# Minibinder variants against a Streptomycetaceae DUF11 domain-containing protein

The target is a DUF11 domain-containing protein from Streptomycetaceae.

Target sequence: MGSPIPAGNNPFGIAIAPASQQKASLSIAKSRTGKFTRGNKGTYTITVGNTGPGTTDGTTVTVRDTLPRGLTADRISGSGWNCTRSALTCTRRDVLPAGSSYPPITLTVRVSCSAPAHVTNKATVTGGGDTTTHTATAPTTINPDKHCDKHCGKHDHR

Starting binder sequence: DDFIDKDDLEDIADLIGQLKANGPAFFRNFIRIYKEQYKDSKKGRKIAAVLEAAFRQFLKALQ

Computed backbone of the complex, before any changes:
Amino acid sequence: MGSPIPAGNNPFGIAIAPASQQKASLSIAKSRTGKFTRGNKGTYTITVGNTGPGTTDGTTVTVRDTLPRGLTADRISGSGWNCTRSALTCTRRDVLPAGSSYPPITLTVRVSCSAPAHVTNKATVTGGGDTTTHTATAPTTINPDKHCDKHCGKHDHR
Amino acid sequence: DDFIDKDDLEDIADLIGQLKANGPAFFRNFIRIYKEQYKDSKKGRKIAAVLEAAFRQFLKALQ
């Protein structure tokens, strides 16, 4: 097989010439920085990339976050992402080449005074020609807050 | 607090596992994005250094 001319492909033709059926393979990672404390806000970052070997196909890439009990959404946004806070969903359609990543999504949450000490936030990514749902998690330790405890009866006066 | 505690280390180890599973290009891009996003955080800079060390070991293992 010589130097094939793949349909709609890279004009350089070097690394991908033999695979006209190359598919995108989306990747996702989820992280936090800083302490999560009851009664305060915390921030997650979601990063989506394409490990290839193909590009995304122009169909919608959808990221969906599912918050654990004790966390509620405050804001979700990211450069180039269309985000809906009520659905905890971010979408985009621009092509993501193999080996590239989109700008991050930032999710800010409110931490309930009744939040468990340990929670796990989960996000998924689908679409763009990848038939697999990919999942990332962020295990999160939630620190106590003295202000919250005054409303939970911890200061028993009997 | 600027210190990395035991729970942070477990979270970082989980993140490194996710990054390795997604391959070196994603891992490299993640570190670049992470460093820019948290450049003003002392804890963030320490975590970025841990990720960079893990990335170098990962690349060495691929040789």
């Amino acid at each position: 097989m010589g130097s094939p001319i793949p349909a709609g492909n890279n004009p350089f033709g070097i690394a991908i010439a033999p695979a006209s059926q190359q598919k995108a393979s989306l990747s996702i990672a989820k992280s936090r920085t800083g302490k999560f404390t009851r009664g305060n806000k915390g921030t997650y970052t979601i990063t989506v990339g394409n490990t290839g070997p193909g590009t995304t196909d122009g169909t919608t890439v959808t990221v969906r976050d599912t918050l654990p009990r004790g966390l509620t959404a405050d804001r979700i946004s990211g450069s180039g992402w269309n985000c809906t806070r009520s659905a905890l969903t971010c979408t985009r359609r621009d092509v993501l080449p193999a080996g590239s990543s989109y700008p991050p999504i930032t999710l800010t949450v409110r931490v309930s005074c009744s939040a468990p000490a340990h929670v796990t936030n989960k996000a998924t990514v689908t679409g763009g020609g990848d038939t697999t749902t990919h999942t990332a998690t962020a295990p999160t330790t939630i620190n106590p807050d003295k202000h919250c405890d005054k409303h939970c009866g911890k200061h028993d006066h009997r | 607090d600027d210190f990395i505690d035991k729970d942070d280390l477990e979270d970082i180890a989980d993140l490194i596992g996710q990054l390795k599973a997604n391959g070196p290009a994603f891992f490299r891009n993640f570190i670049r994005i992470y460093k820019e996003q948290y450049k003003d955080s002392k804890k963030g800079r320490k975590i970025a250094a841990v990720l960079e060390a893990a990335f170098r070991q990962f690349l060495k293992a691929l040789q």

All structures and outcomes here are computed predictions, not laboratory measurements.

## 1. Phe26→Asn

With Phe26→Asn in the binder, predicted binding is greatly diminished. In the starting design, Phe26 on helix 2 rests against target strand residues Ser27, Ile28, Ala29, Thr47, Val48 and Gly49. The variant cannot be docked reliably, suggesting that a small amide is no substitute for the ring. The starting design remains the running best.

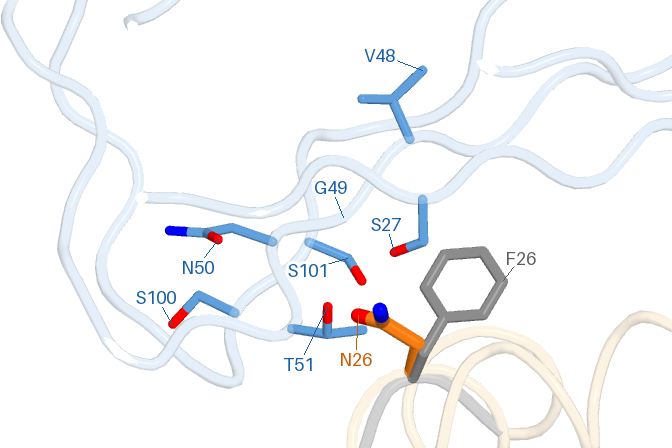
Phe26→Asn overlaid on the earlier pose near target Ser27, Val48 and Gly49, with the old side chain gray, the new one orange and target residues blue. Here and below, any dashes link polar atoms that lie close in one sampled model; some don't hold up in repeat predictions, and the text doesn't count them.

## 2. Phe26→Ile

The predicted verdict on Phe26→Ile is much worse binding. Isoleucine keeps the position hydrophobic, yet no dependable binding mode emerges. Its branched side chain probably cannot cover the target strands as a flat ring does.

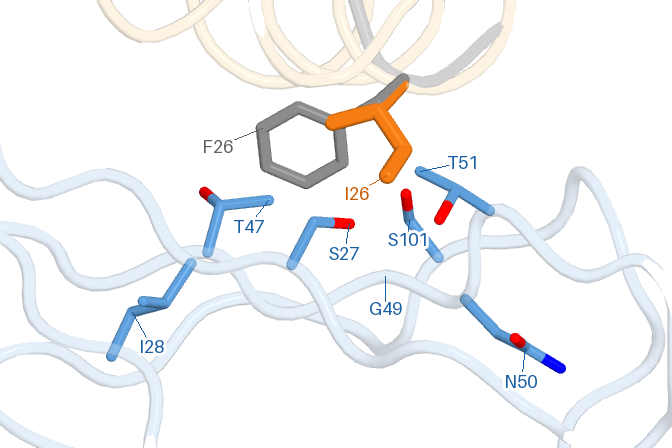
Phe26→Ile overlaid on the earlier pose near target Ser27, Ile28, Thr47 and Gly49.

## 3. Ile33→Val

The change Ile33→Val loosens the binder's modelled hold. Both side chains reach from helix 2 to target Pro104, but binder Asn29 stops packing against target Ser101. These small differences do not clearly explain the decline.

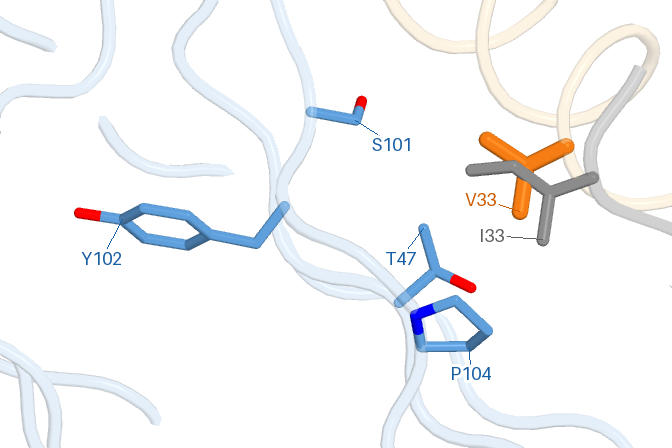
Ile33→Val beside target Ser101, Tyr102 and Pro104.

## 4. Phe26→Leu

The Phe26→Leu variant shows sharply reduced predicted binding. The ring's broad contact with the strands gives way to an uncertain placement. Leucine branches farther from the backbone than isoleucine, so the shared problem is probably the missing ring.

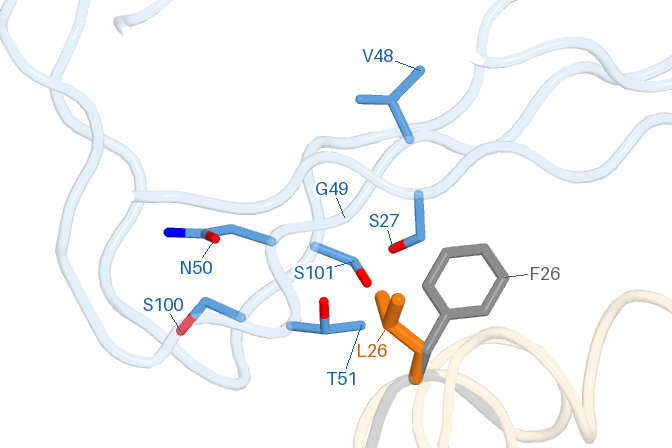
Phe26→Leu overlaid on the earlier pose near target Ser27, Val48 and Gly49.

## 5. Asp14→Asn

Asp14→Asn is predicted to stabilize the complex. On helix 1, Asp14 only grazes target Thr137 and Pro139, whereas Asn14 hydrogen-bonds to the Thr137 backbone and lies against Pro139. An amide can donate a hydrogen bond where a carboxylate cannot, which likely suits this strand. The mutation is carried forward.

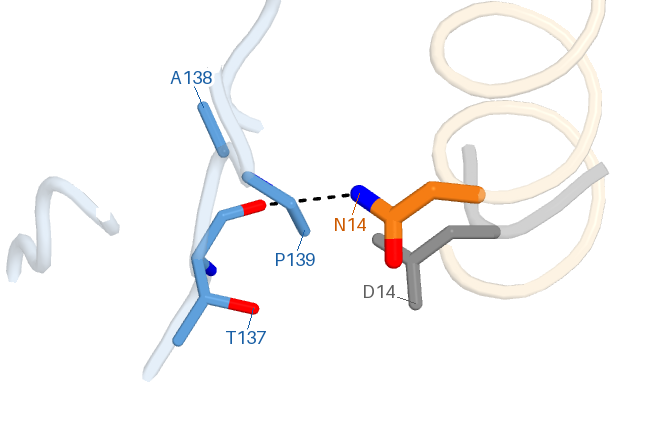
Asp14→Asn beside target Thr137, Ala138 and Pro139.

## 6. Ile33→Trp

Applied to the running best, Ile33→Trp strongly disfavors predicted binding. Isoleucine sits against target Pro104, while the tryptophan variant has no trustworthy placement. The indole may be too bulky for the space beside this loop.

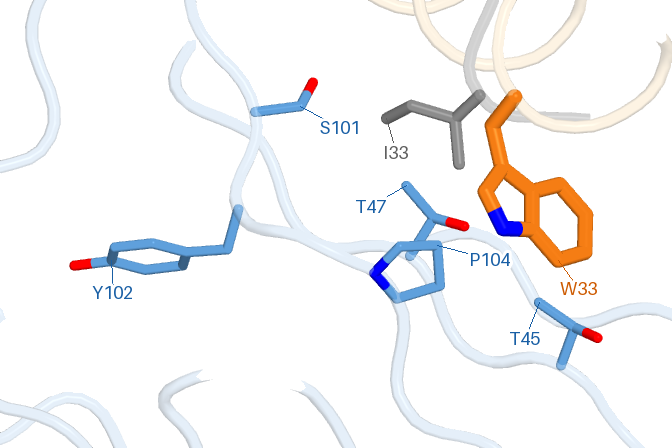
Ile33→Trp near target Thr45, Thr47 and Pro104.

## 7. Phe26→Ala

In the presence of Phe26→Ala, computed binding is severely diminished. Only a methyl group remains where the ring spanned the target strands, and the binder's position becomes uncertain, consistent with the loss of an anchor.

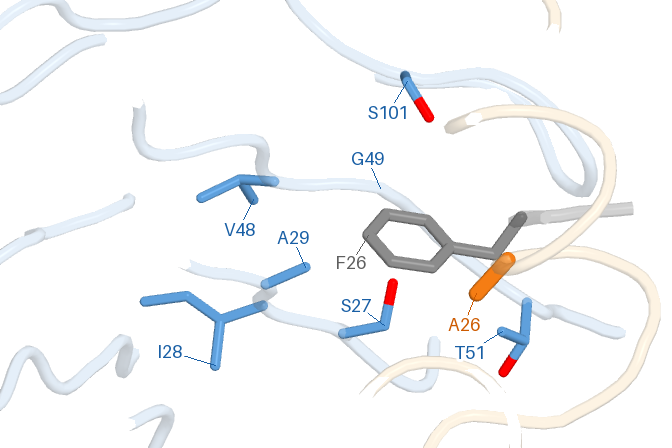
Phe26→Ala near target Ser27, Ile28, Ala29 and Gly49.

## 8. Gln37→Tyr

For Gln37→Tyr, the computed verdict is worse binding. This helix 2 position trades a hydrogen bond to target Thr106 for contact with target Pro104, and binder Asp7 gains a hydrogen bond to target Thr141. The gains apparently do not make up for replacing the flexible amide.

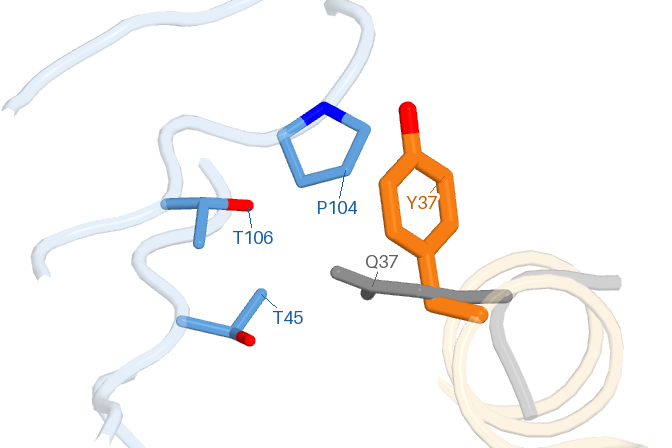
Gln37→Tyr beside target Thr45, Pro104 and Thr106.

## 9. Tyr38→Phe

The change Tyr38→Phe tightens the binder's predicted hold. The helix 2 ring stays against target Thr33 but loses its hydrogen bond to target Thr45. That bond may not have repaid the cost of stripping water from the hydroxyl. Phe38 joins Asn14 in the running best.

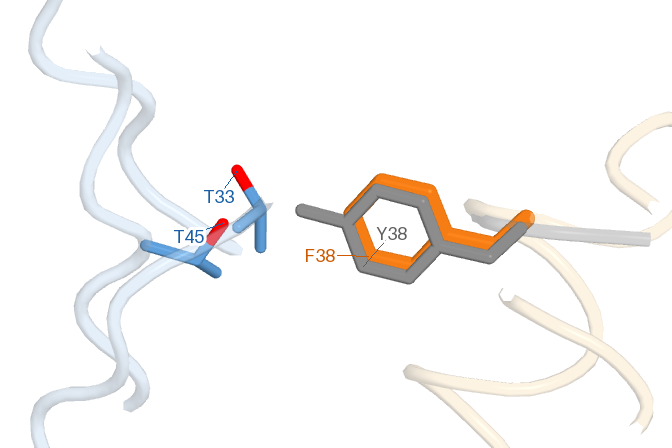
Tyr38→Phe beside target Thr33 and Thr45.

## 10. Asp7→Glu

The Asp7→Glu variant shows essentially unchanged predicted binding. On helix 1, glutamate keeps the contact with target Thr141 and forms a salt bridge with target Lys35, but gives up a backbone hydrogen bond with target Arg32 and a hydrogen bond to target Asn143. Elsewhere, binder Asn29 gains packing against target Ser101, and binder Glu10 loses its hydrogen bond to Thr141. The exchanges seem to cancel, and Asp7 stays.

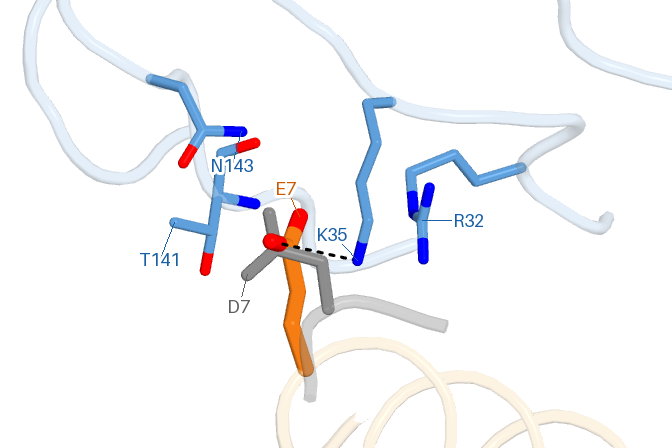
Asp7→Glu among target Arg32, Lys35, Thr141 and Asn143.

## 11. Asp11→Met

Asp11→Met stabilizes the modelled complex. Both residues lie against target Ser31 and Arg32 from helix 1, although methionine lacks aspartate's hydrogen bond to the Arg32 backbone. A flexible nonpolar chain may cover this strand without the cost of partly burying a charge.

Binder Asn29 also gains packing against target Ser101. The improvement comes even though binder Lys43 approaches the like-charged target Lys35, and binder Asp7 and Glu10 lose hydrogen bonds to target Asn143 and Thr141, respectively. Met11 is carried forward with Asn14 and Phe38.

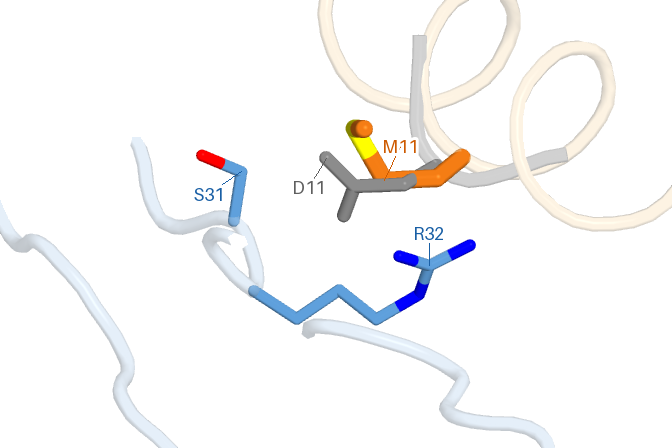
Asp11→Met beside target Ser31 and Arg32.

## 12. Phe26→Leu

Applied to the updated running best, Phe26→Leu heavily disfavors computed binding. In place of the ring's extensive packing, leucine merely brushes target Ser27, Gly49 and Ser101, and binder Phe30 loses contact with target Ala29. The accumulated mutations do not appear to compensate for the ring.

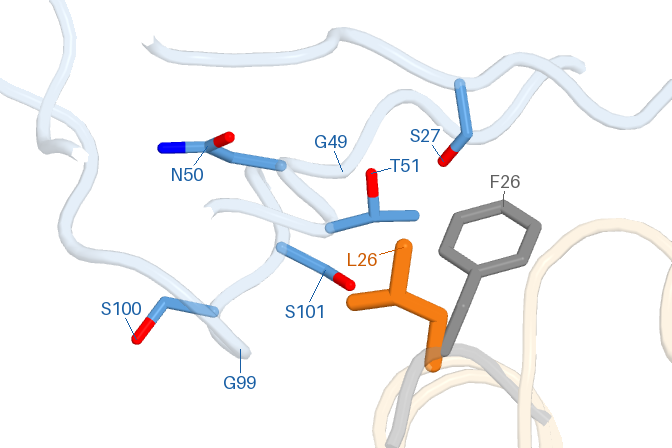
Phe26→Leu near target Ser27, Gly49 and Ser101.

## 13. Phe26→Thr

With Phe26→Thr, predicted binding is far weaker. Of the target patch beneath the ring, threonine retains only Ser27, probably because it is too short to span the strands. Binder Asn29 also loses its hydrogen bond to the backbone of target Gly99.

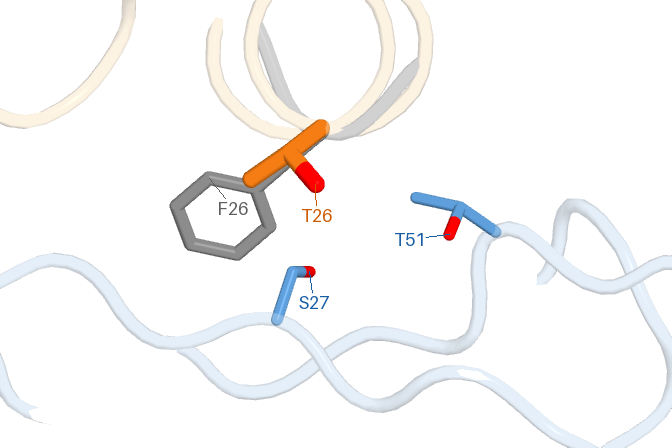
Phe26→Thr near target Ser27 and Thr51, with the old binder overlaid on the new pose.

## 14. Ile33→Leu

Predicted binding holds steady with Ile33→Leu. Isoleucine's packing against target Pro104 becomes glancing contact with target Thr47, Ser101, Tyr102 and Pro104. A close fit here therefore seems dispensable, and the mutation is not kept.

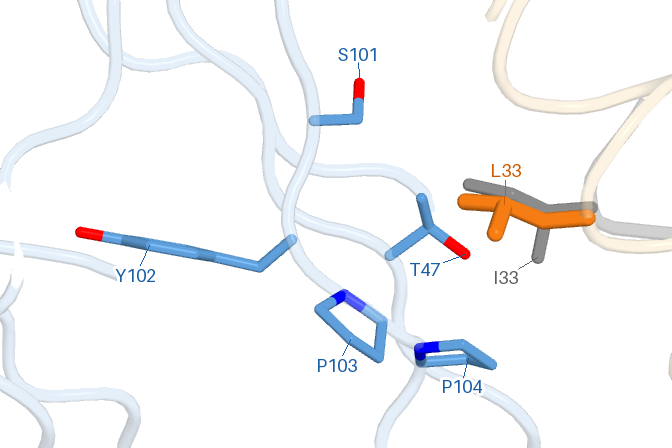
Ile33→Leu near target Thr47, Ser101, Tyr102 and Pro104.

## 15. Ile33→Asp

Ile33→Asp makes the modelled hold neither appreciably tighter nor looser. Aspartate only skims target Tyr102 and Pro104, and binder Phe30 comes off target Ala29. In possible compensation, binder Ala25 meets target Gly99 and binder Asn29 hydrogen-bonds to target Ser101. Ile33 is retained.

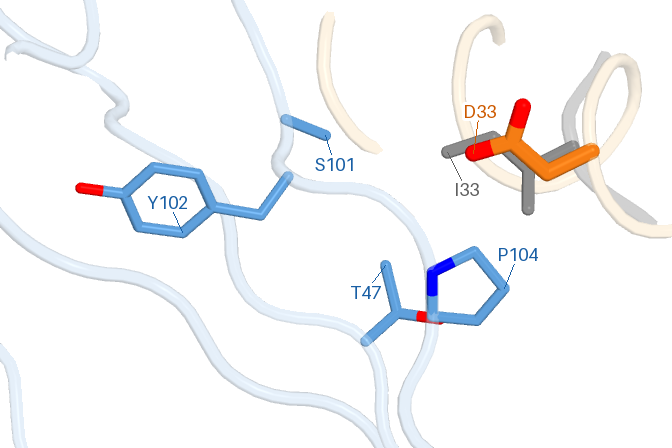
Ile33→Asp near target Ser101, Tyr102 and Pro104.

## 16. Asn29→Ser

The Asn29→Ser variant shows about the same computed binding. On helix 2, asparagine hydrogen-bonds to the backbone of target Gly99 and rests against target Ser101. Serine hydrogen-bonds to Ser101 instead, and binder Ile33 gains contact with that residue. One polar link to the loop seems to replace another, and Asn29 stays.

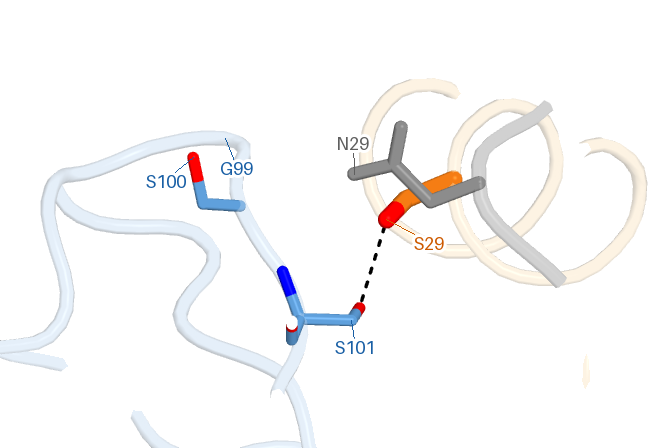
Asn29→Ser beside target Gly99, Ser100 and Ser101.

## 17. Leu15→Asn

Leu15→Asn is predicted to destabilize the complex greatly. Leucine on helix 1 covers target Ser31, whereas asparagine hydrogen-bonds to it and to the backbone of target Lys30. Binder Gln18 shifts its packing from target Ala29 to Ala136, binder Ala25 meets target Gly99, and binder Asn29 hydrogen-bonds to target Ser101.

However, binder Asp5 loses its salt bridge with target Lys35, and binder Asp7 its backbone hydrogen bond with target Arg32. Leucine's nonpolar bulk may seat helix 1 in a way that added polar contacts cannot.

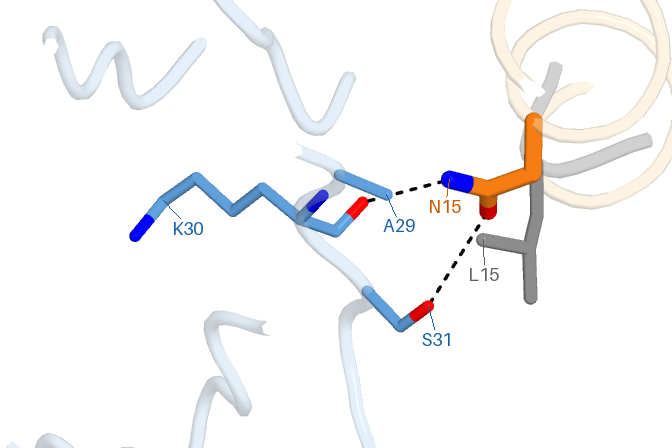
Leu15→Asn beside target Ala29, Lys30 and Ser31.

## 18. Asn29→Gln

Applied to the running best, Asn29→Gln is roughly neutral for predicted binding. The longer amide loses the hydrogen bond to the target Gly99 backbone and makes only faint contact with Gly99 and Ser101, suggesting that this link contributes little. The mutation is not kept.

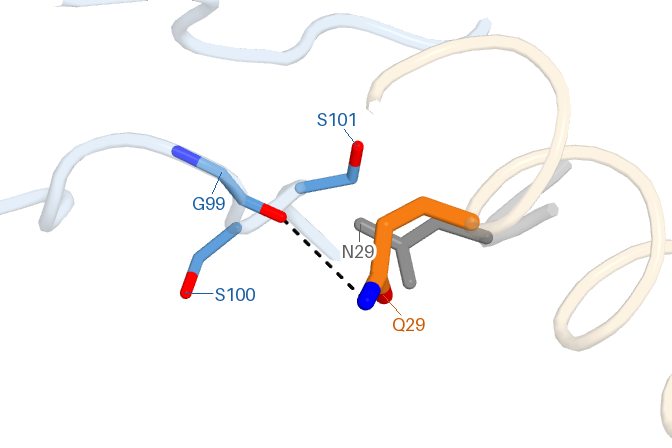
Asn29→Gln beside target Gly99, Ser100 and Ser101.

## 19. Asp7→Glu

With Asp7→Glu alongside Met11, predicted binding appears unaffected. Glutamate preserves the backbone hydrogen bond with target Arg32 and the contact with target Thr141. An added hydrogen bond to target Asn143 brings no evident benefit, so Asp7 remains.

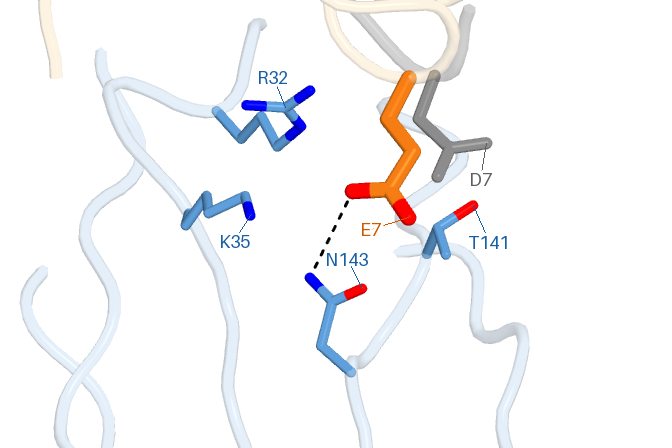
Asp7→Glu among target Arg32, Lys35, Thr141 and Asn143.

## Overall best design and target preferences

The overall best is variant 11, which combines Asp11→Met, Asp14→Asn and Tyr38→Phe and is predicted to bind far better than the starting design.

Its sequence: DDFIDKDDLEMIANLIGQLKANGPAFFRNFIRIYKEQFKDSKKGRKIAAVLEAAFRQFLKALQ

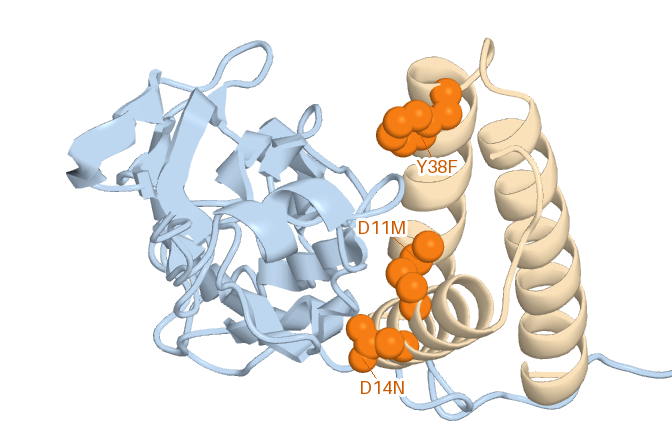
The whole final complex, with the target pale blue, the binder pale orange and side chains that differ from the start as orange spheres.

The predictions favor a binder anchored by phenylalanine at position 26, lying across the target strands around Ala29 and Thr47, with binder Phe30 alongside. On helix 1, they favor nonpolar side chains at 11 and 15, methionine and leucine, over target Ser31, and a neutral amide at 14 that can bond to the target Thr137 backbone. On helix 2, they prefer phenylalanine to tyrosine at 38 and glutamine to tyrosine at 37. Binder Asp5 and Asp8 pair with target Lys35 and Arg32, and binder Gln18 and Asn22 add hydrogen bonds, but no variant tests these positions directly.

Other binder positions look more tolerant: 7 accepts either acidic residue, 29 accepts asparagine, serine or glutamine, and 33 accepts isoleucine, leucine or aspartate, although valine fares worse. The predictions weigh most heavily against small or aliphatic replacements at 26, asparagine at 15 and tryptophan at 33, and they do not reward extra hydrogen bonds in themselves.